# Reshaping a minibinder for a ROK family protein

The target is a ROK family protein from Pseudomonas syringae group genomosp. 2, or possibly one domain of it. The site comprises its C-terminal strand and neighbouring helices. Our 63-residue binder lays its first strand along that strand and sets a helix beside it. All structures and binding effects here are computed predictions, not laboratory measurements.

Target sequence: MPLDLDTPLHAHQPLSLNERKLLDILRRRGAITRATVSTEMDLAQKSVHRLIEELISRGLLRSGERVKNGRGQPSPRIELVNEAVYVIGVSINTDSAVVCIADLGCNVLEQVTLRTPPLSRNSTLDSLDQTIESMLQRNGIEAQRVIGMGFAIAGFFFS

Starting binder: DERFLFIFIFIRLDRDSDGDVSARISVVVVDPDDPSSVLRRERDEADFGKSSLSEVYRRVLSR

Folding the sequences together gives this model.
């Protein structure tokens, strides 16, 4: 039975250190076999099995195409479910802002540049609200799949 | 005096099984003319309820 990607996945189970390391490996290398994971992380096969099955059950990984590993049985590659979760990044400068949205694999899906006139903070926030809502709608992303936001703000401030 | 600063705000969102939102918020303030003066703060906020993304970041940014 396939996992329901519309269910929030992050609310109940924080990621362990090994789970984060595996996700990072997959982000960098793409799909790899369980044997490669065992070698790269220096973990026994039972530990790798448990680690991967937990992440599959949470909808963050999937098992894909099989790859022949020499003389043994073909092993499926595991890979990120890129569409499982998203993050939003916002860079705000004196006269402009850039908004982007990226998936679990760090693929930027869309980037929008806004002009931020110096007149009002509320006008800038209203533009940001509309932009983010439109980006989520255009990309078919439910707000509950957004697990983080980052803001980088540059400007002059009074001490 | 007026100073040029970089402010980085990171919001990690958690939703429980009822859909209630909590956040971990990290703030880093950098003065590019004095990088040794970096300020870092973290806090948890658990009472966003069923807030939208906009309600979360507006509240975080208003401080």
């Amino acid at each position: 039975m396939p996992l329901d990607l519309d269910t929030p996945l992050h609310a109940h189970q924080p990621l362990s250190l090994n789970e984060r390391k595996l996700l990072d490996i997959l982000r960098r290398r793409g799909a790899i076999t369980r044997a490669t994971v065992s070698t790269e992380m220096d973990l026994a096969q039972k530990s790798v099995h448990r680690l991967i099955e937990e992440l599959i059950s949470r909808g963050l990984l999937r098992s894909g195409e099989r790859v022949k590993n020499g003389r043994g049985q073909p092993s499926p590659r595991i890979e990120l479910v890129n569409e499982a979760v998203y993050v939003i990044g916002v860079s705000i400068n004196t006269d402009s802002a850039v908004v982007c949205i990226a998936d679990l694999g760090c693929n930027v899906l869309e980037q929008v540049t806004l002009r931020t006139p110096p007149l009002s903070r509320n006008s800038t926030l209203d533009s940001l609200d509309q932009t983010i809502e439109s980006m989520l709608q255009r990309n078919g992303i439910e707000a509950q799949r957004v697990i983080g936001m980052g803001f980088a703000i540059a400007g002059f401030f009074f001490s | 005096d007026e100073r040029f600063l970089f402010i980085f705000i990171f919001i990690r969102l958690d939703r429980d099984s009822d859909g209630d939102v909590s956040a971990r918020i990290s703030v880093v303030v950098v003065d590019p003319d004095d990088p040794s003066s970096v300020l870092r703060r973290e806090r948890d906020e658990a009472d966003f309820g069923k807030s939208s993304l906009s309600e979360v970041y507006r509240r975080v940014l208003s401080r």

Each variant makes substitutions in the parent, the best binder so far. Residues are the binder's unless assigned to the target.

## Variant 1

Q: What happens with Leu13Phe, Leu53Phe, Arg58Lys and Leu61Arg?

A: They are predicted to weaken binding greatly, leaving no reliable pose. In the parent, Leu13 and Leu53 touch target Val146, and Leu61 meets target Phe151. Added bulk or charge may disturb this hydrophobic packing.

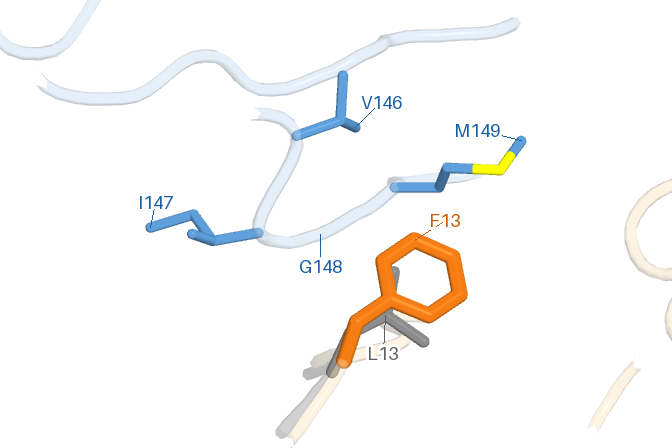
Leu13Phe, old side chain gray and new orange, with target Val146 to Met149 in blue. These views use one predicted model apiece and draw its polar contacts as dashes; the discussion ignores those that don't recur across predictions.

## Variant 2

Q: How about Glu2Asp with Arg58Phe?

A: The pair comes out far behind in the prediction and cannot be placed confidently. Arg58 forms salt bridges with target Asp126 and Asp129, which phenylalanine cannot make, although shortening Glu2 may also contribute.

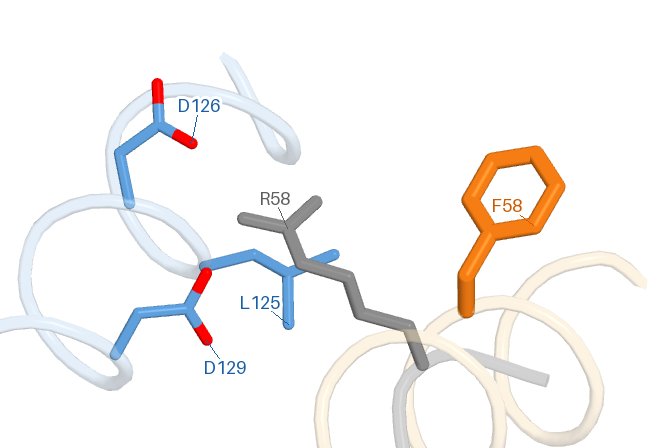
Arg58Phe overlaid on the parent's pose, near target Leu125, Asp126 and Asp129.

## Variant 3

Q: What do Arg3Trp, Ile7Phe, Leu13Met and Ser17Leu do together?

A: A much weaker binder is expected, with an uncertain pose. The parent's Arg3, Ile7 and Leu13 pair with the target's backbone, so bulkier or longer side chains might hinder strand pairing.

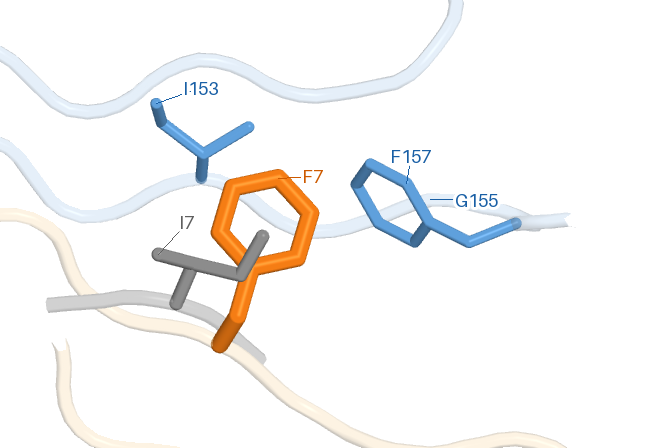
Ile7Phe overlaid on the parent's pose, near target Ile153, Gly155 and Phe157.

## Variant 4

Q: Where do Phe4Val and Asp14Tyr leave us?

A: About level in the prediction. Val4 keeps target Phe156 but loses target Ala154 and Gly155. Tyr14 reaches target Pro14, while Leu13 releases target Val146. Gains and losses may cancel, and the parent stays.

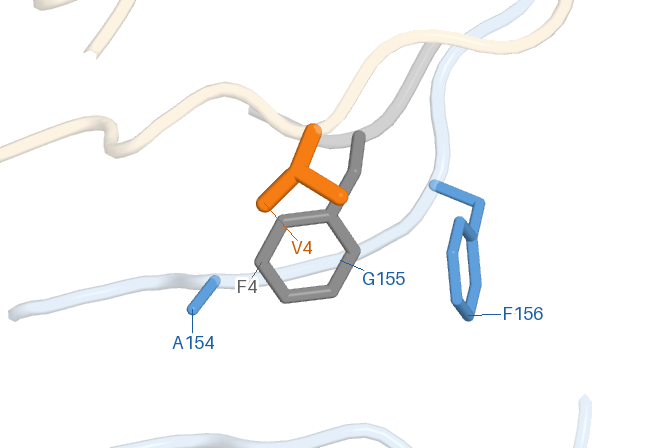
Phe4Val beside target Ala154, Gly155 and Phe156.

## Variant 5

Q: What would you expect from Glu2Asp and Arg15Gly?

A: Binding is predicted to weaken sharply, with no dependable pose. In the parent, Glu2 lies against target Phe156 and Phe158, and Arg15 against target Gln144. Trimming both could loosen the strand at each end.

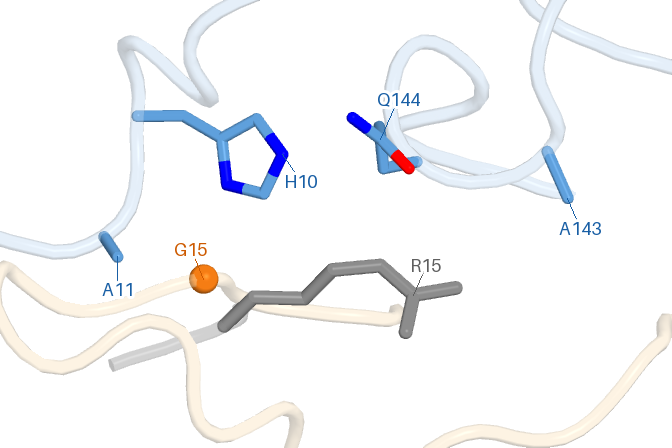
Arg15Gly overlaid on the parent's pose, near target His10, Ala11, Ala143 and Gln144.

## Variant 6

Q: How do Glu2Leu and Tyr57Ile fare?

A: They come out behind in the prediction. Leu2 adds contact with target Phe157. Ile57 keeps target Met149 and Phe151, but loses tyrosine's packing against target Leu128 and Ile132 and its hydrogen bonds to target Asp129. Arg58 also loses a hydrogen bond. The helix's losses probably outweigh the strand's gains.

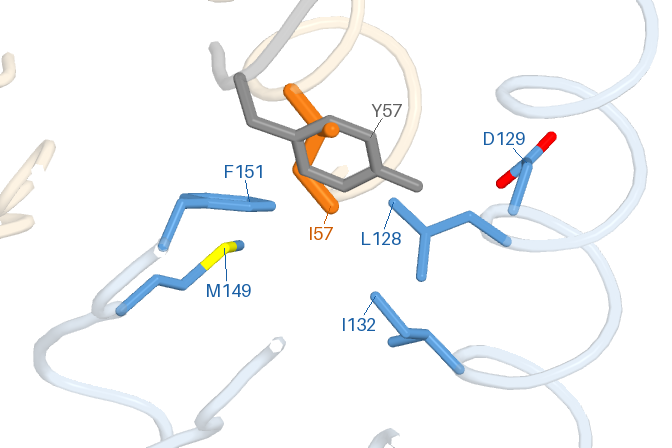
Tyr57Ile among target Leu128, Asp129, Ile132, Met149 and Phe151.

## Variant 7

Q: What follows from Asp1Met, Ser17Asp, Ile25Thr and Val38Ala?

A: This is expected to be a far weaker binder. Positions 1, 17 and 54 each lose a hydrogen bond, to target Ser159, His12 and Asp129 respectively. Positions 25 and 38 make no lasting target contact, but their reduced hydrophobicity might unsettle the binder's fold.

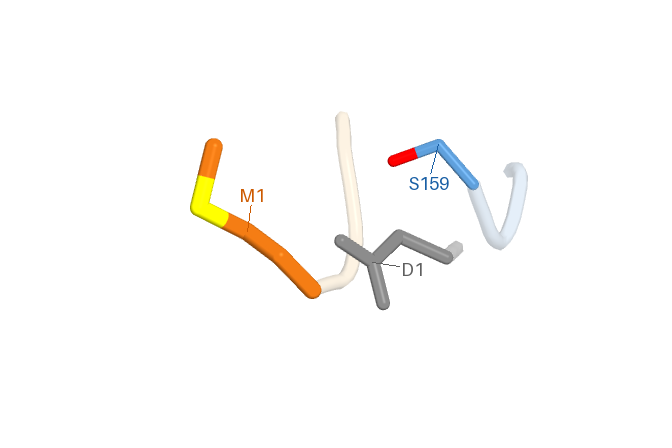
Asp1Met near target Ser159, with the parent overlaid on the new pose.

## Variant 8

Q: And Asp1Gly, Arg3Leu, Ser17Glu and Val21Ile?

A: These are predicted to strengthen binding, and all four enter the new parent. Gly1 and Leu3 preserve backbone pairing with target Ser159 and Phe157. Position 17 loses its bond to target His12, and position 21 stays off the interface. The unchanged Arg15 gains hydrogen bonds to the target backbone at Ala143, Gln144 and Val146. That may explain the gain, though no single substitution can be credited.

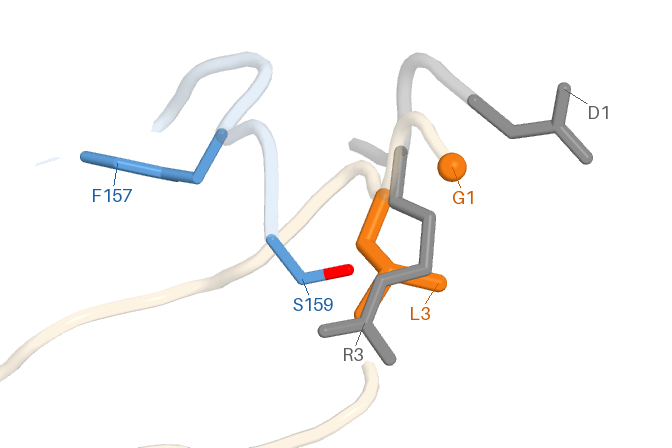
Asp1Gly and Arg3Leu beside target Phe157 and Ser159.

## Variant 9

Q: What happens with Leu5Val and Phe6Asn?

A: The variant comes out ahead in the prediction and becomes the parent. Val5 retains backbone pairing with target Gly155, but positions 5 and 7 lose packing against target Phe157, and positions 4 and 6 against target Ala154. Asn6 only grazes the target. These contacts do not explain the improvement.

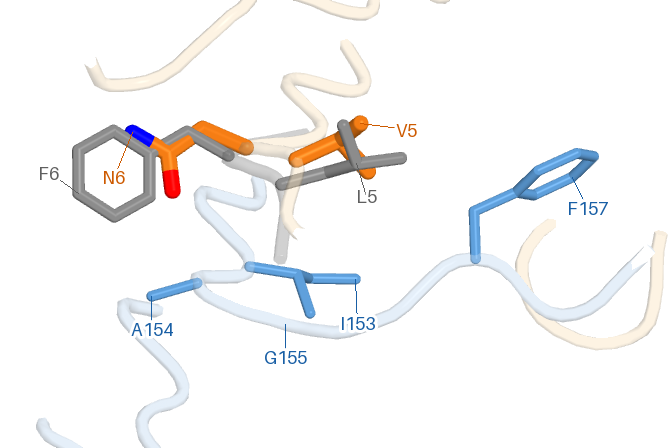
Leu5Val and Phe6Asn beside target Ile153, Ala154, Gly155 and Phe157.

## Variant 10

Q: What do Asp47Arg and Ser62Thr do?

A: Predicted binding hardly moves, so neither is kept. The charge reversal lies off the interface, while Thr62 brushes target Arg121, as serine does, and also target Leu125.

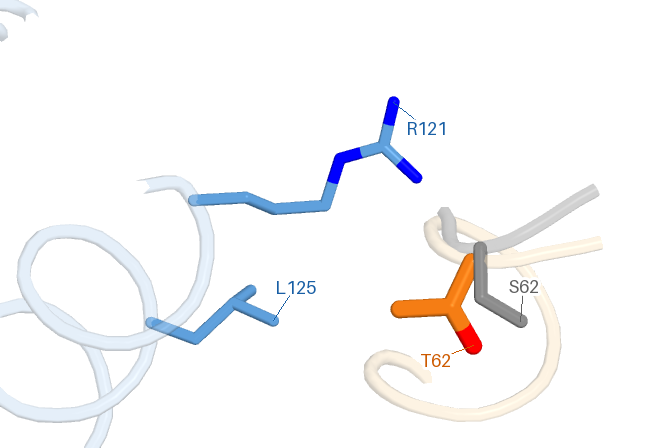
Ser62Thr near target Arg121 and Leu125.

## Variant 11

Q: How about Glu2Leu, Phe4Pro, Arg12Asp and Arg41Val?

A: The prediction is roughly a tie, and the parent stays. Leu2 adds target Phe156, which Pro4 still touches. Position 12 skims target Ile147 either way, and position 41 has no lasting contact. In this combination, position 4 apparently needs no aromatic ring.

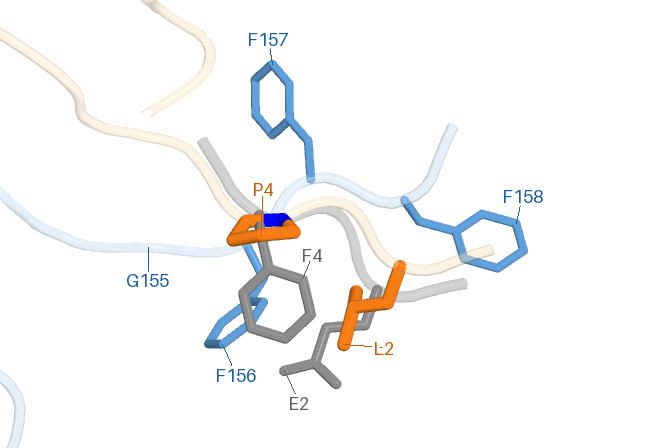
Glu2Leu and Phe4Pro along target Gly155 to Phe158.

## Variant 12

Q: Where do Glu17Asp and Leu53Phe land?

A: Far behind in the prediction. Position 17 loses only a faint contact with target Leu9. Phe53 keeps target Ala143 and Val146 and adds target Leu136. Despite touching more, the ring may fit poorly where leucine sits, though its effect is not isolated.

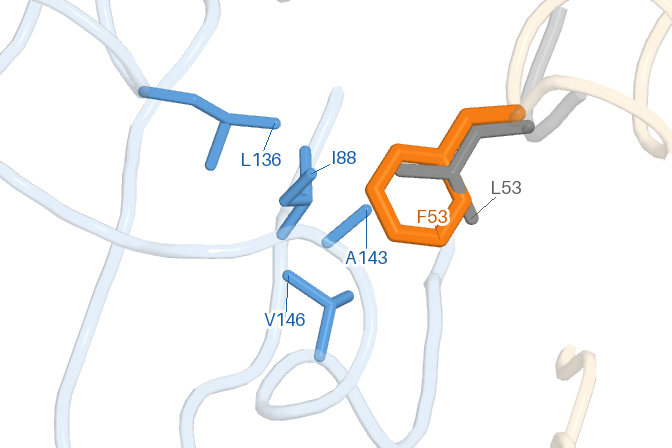
Leu53Phe among target Ile88, Leu136, Ala143 and Val146.

## Variant 13

Q: What would you expect from Glu2Gly, Ile9Val, Leu13Met and Tyr57His?

A: They are predicted to weaken binding greatly. Val9 and Met13 add packing, but Gly2 loses its hold on target Phe158, as does Ile11 on target Phe151. His57 still hydrogen-bonds to target Asp129 yet, like isoleucine earlier, misses target Leu128 and Ile132. Tyrosine's reach may matter as well as its polarity.

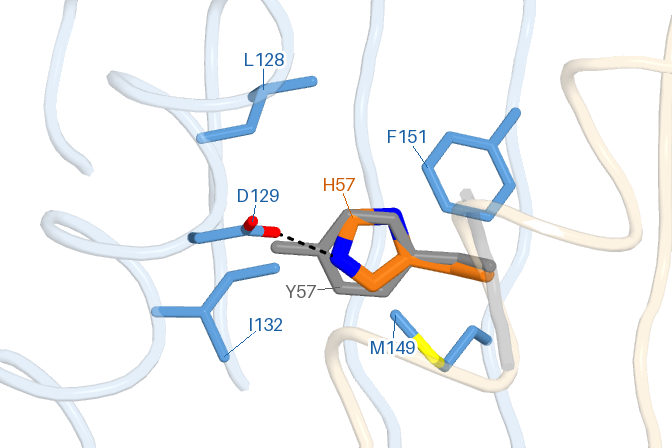
Tyr57His among target Leu128, Asp129, Ile132, Met149 and Phe151.

## Variant 14

Q: What follows from Ser51Ala and Ser62Thr?

A: Binding is expected to stay about the same, and neither is adopted. Loop position 51 remains off the interface, and threonine's extra methyl group brings only glancing contact.

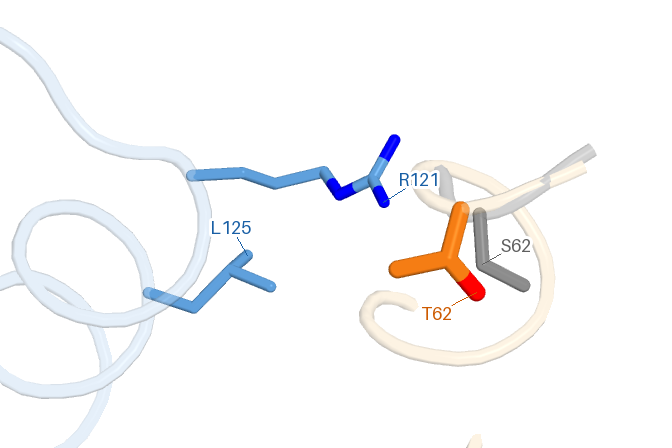
Ser62Thr beside target Arg121 and Leu125.

## Variant 15

Q: And if Ser62Thr comes with Ile25Val?

A: The prediction is again about level, leaving the parent in place. Thr62 only skims the target. Position 25, in the second strand, stays hydrophobic and makes no stable target contact.

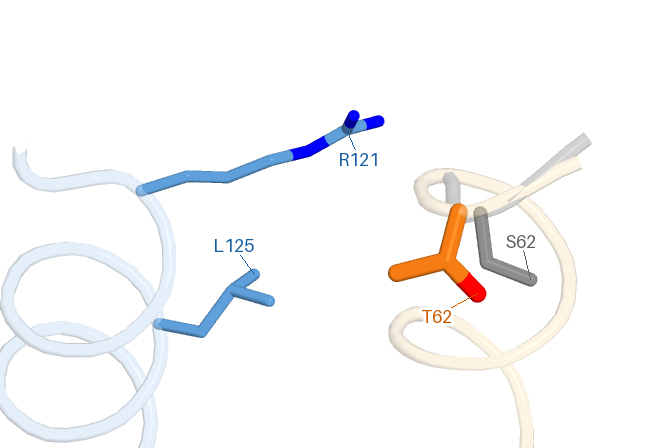
Ser62Thr with target Arg121 and Leu125.

## Variant 16

Q: How do Val28Ile and Val56Ile fare?

A: They leave predicted binding essentially unchanged and are not kept. Each adds one carbon: Ile28 remains off the interface, while Ile56, in the helix, just reaches target Met149.

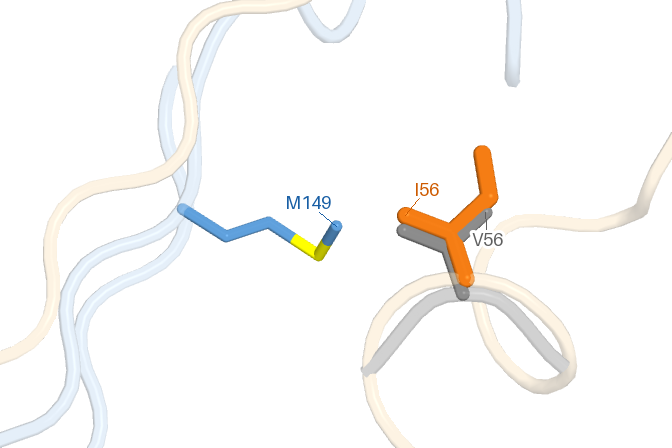
Val56Ile near target Met149.

## The resulting binder

The best design is variant 9, carrying Asp1Gly, Arg3Leu, Leu5Val, Phe6Asn, Ser17Glu and Val21Ile. It is expected to be a far stronger binder than the start, and its interface is confidently modelled.

Final sequence: GELFVNIFIFIRLDRDEDGDISARISVVVVDPDDPSSVLRRERDEADFGKSSLSEVYRRVLSR

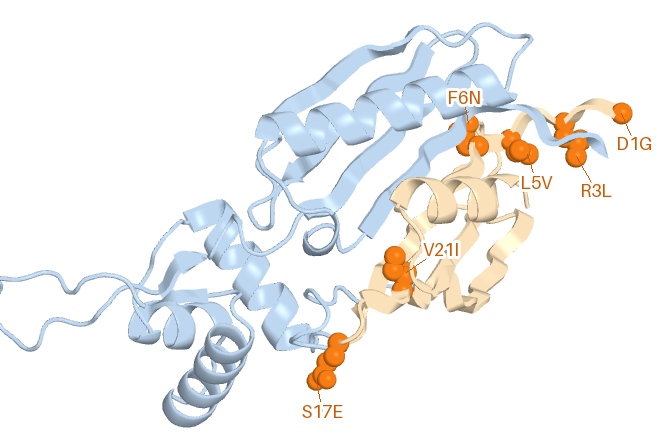
The final complex, with the target pale blue, the binder pale orange and side chains changed from the start as orange spheres.

## What this target wants

The predictions favor a long strand whose positions 3, 5, 7, 9, 11 and 13 pair with the target backbone from Phe157 to Ile147. Hydrophobic Phe8, Ile11 and Leu13 add packing, while the long side chains of Glu2 and Arg15 rest on the target at either end. Bulk is not required everywhere: valine and asparagine together are favored at positions 5 and 6.

On the helix, they favor leucines at 53 and 61 for hydrophobic packing, Ser54 to hydrogen-bond with target Asp129, Tyr57 to join that bond network while packing broadly, and positively charged Arg58 opposite target Asp126 and Asp129.

They disfavor variants with aspartate or glycine at 2, phenylalanine at 53, or replacements for Leu13, Tyr57 or Arg58. Each of these comes with other substitutions, so individual blame remains an inference.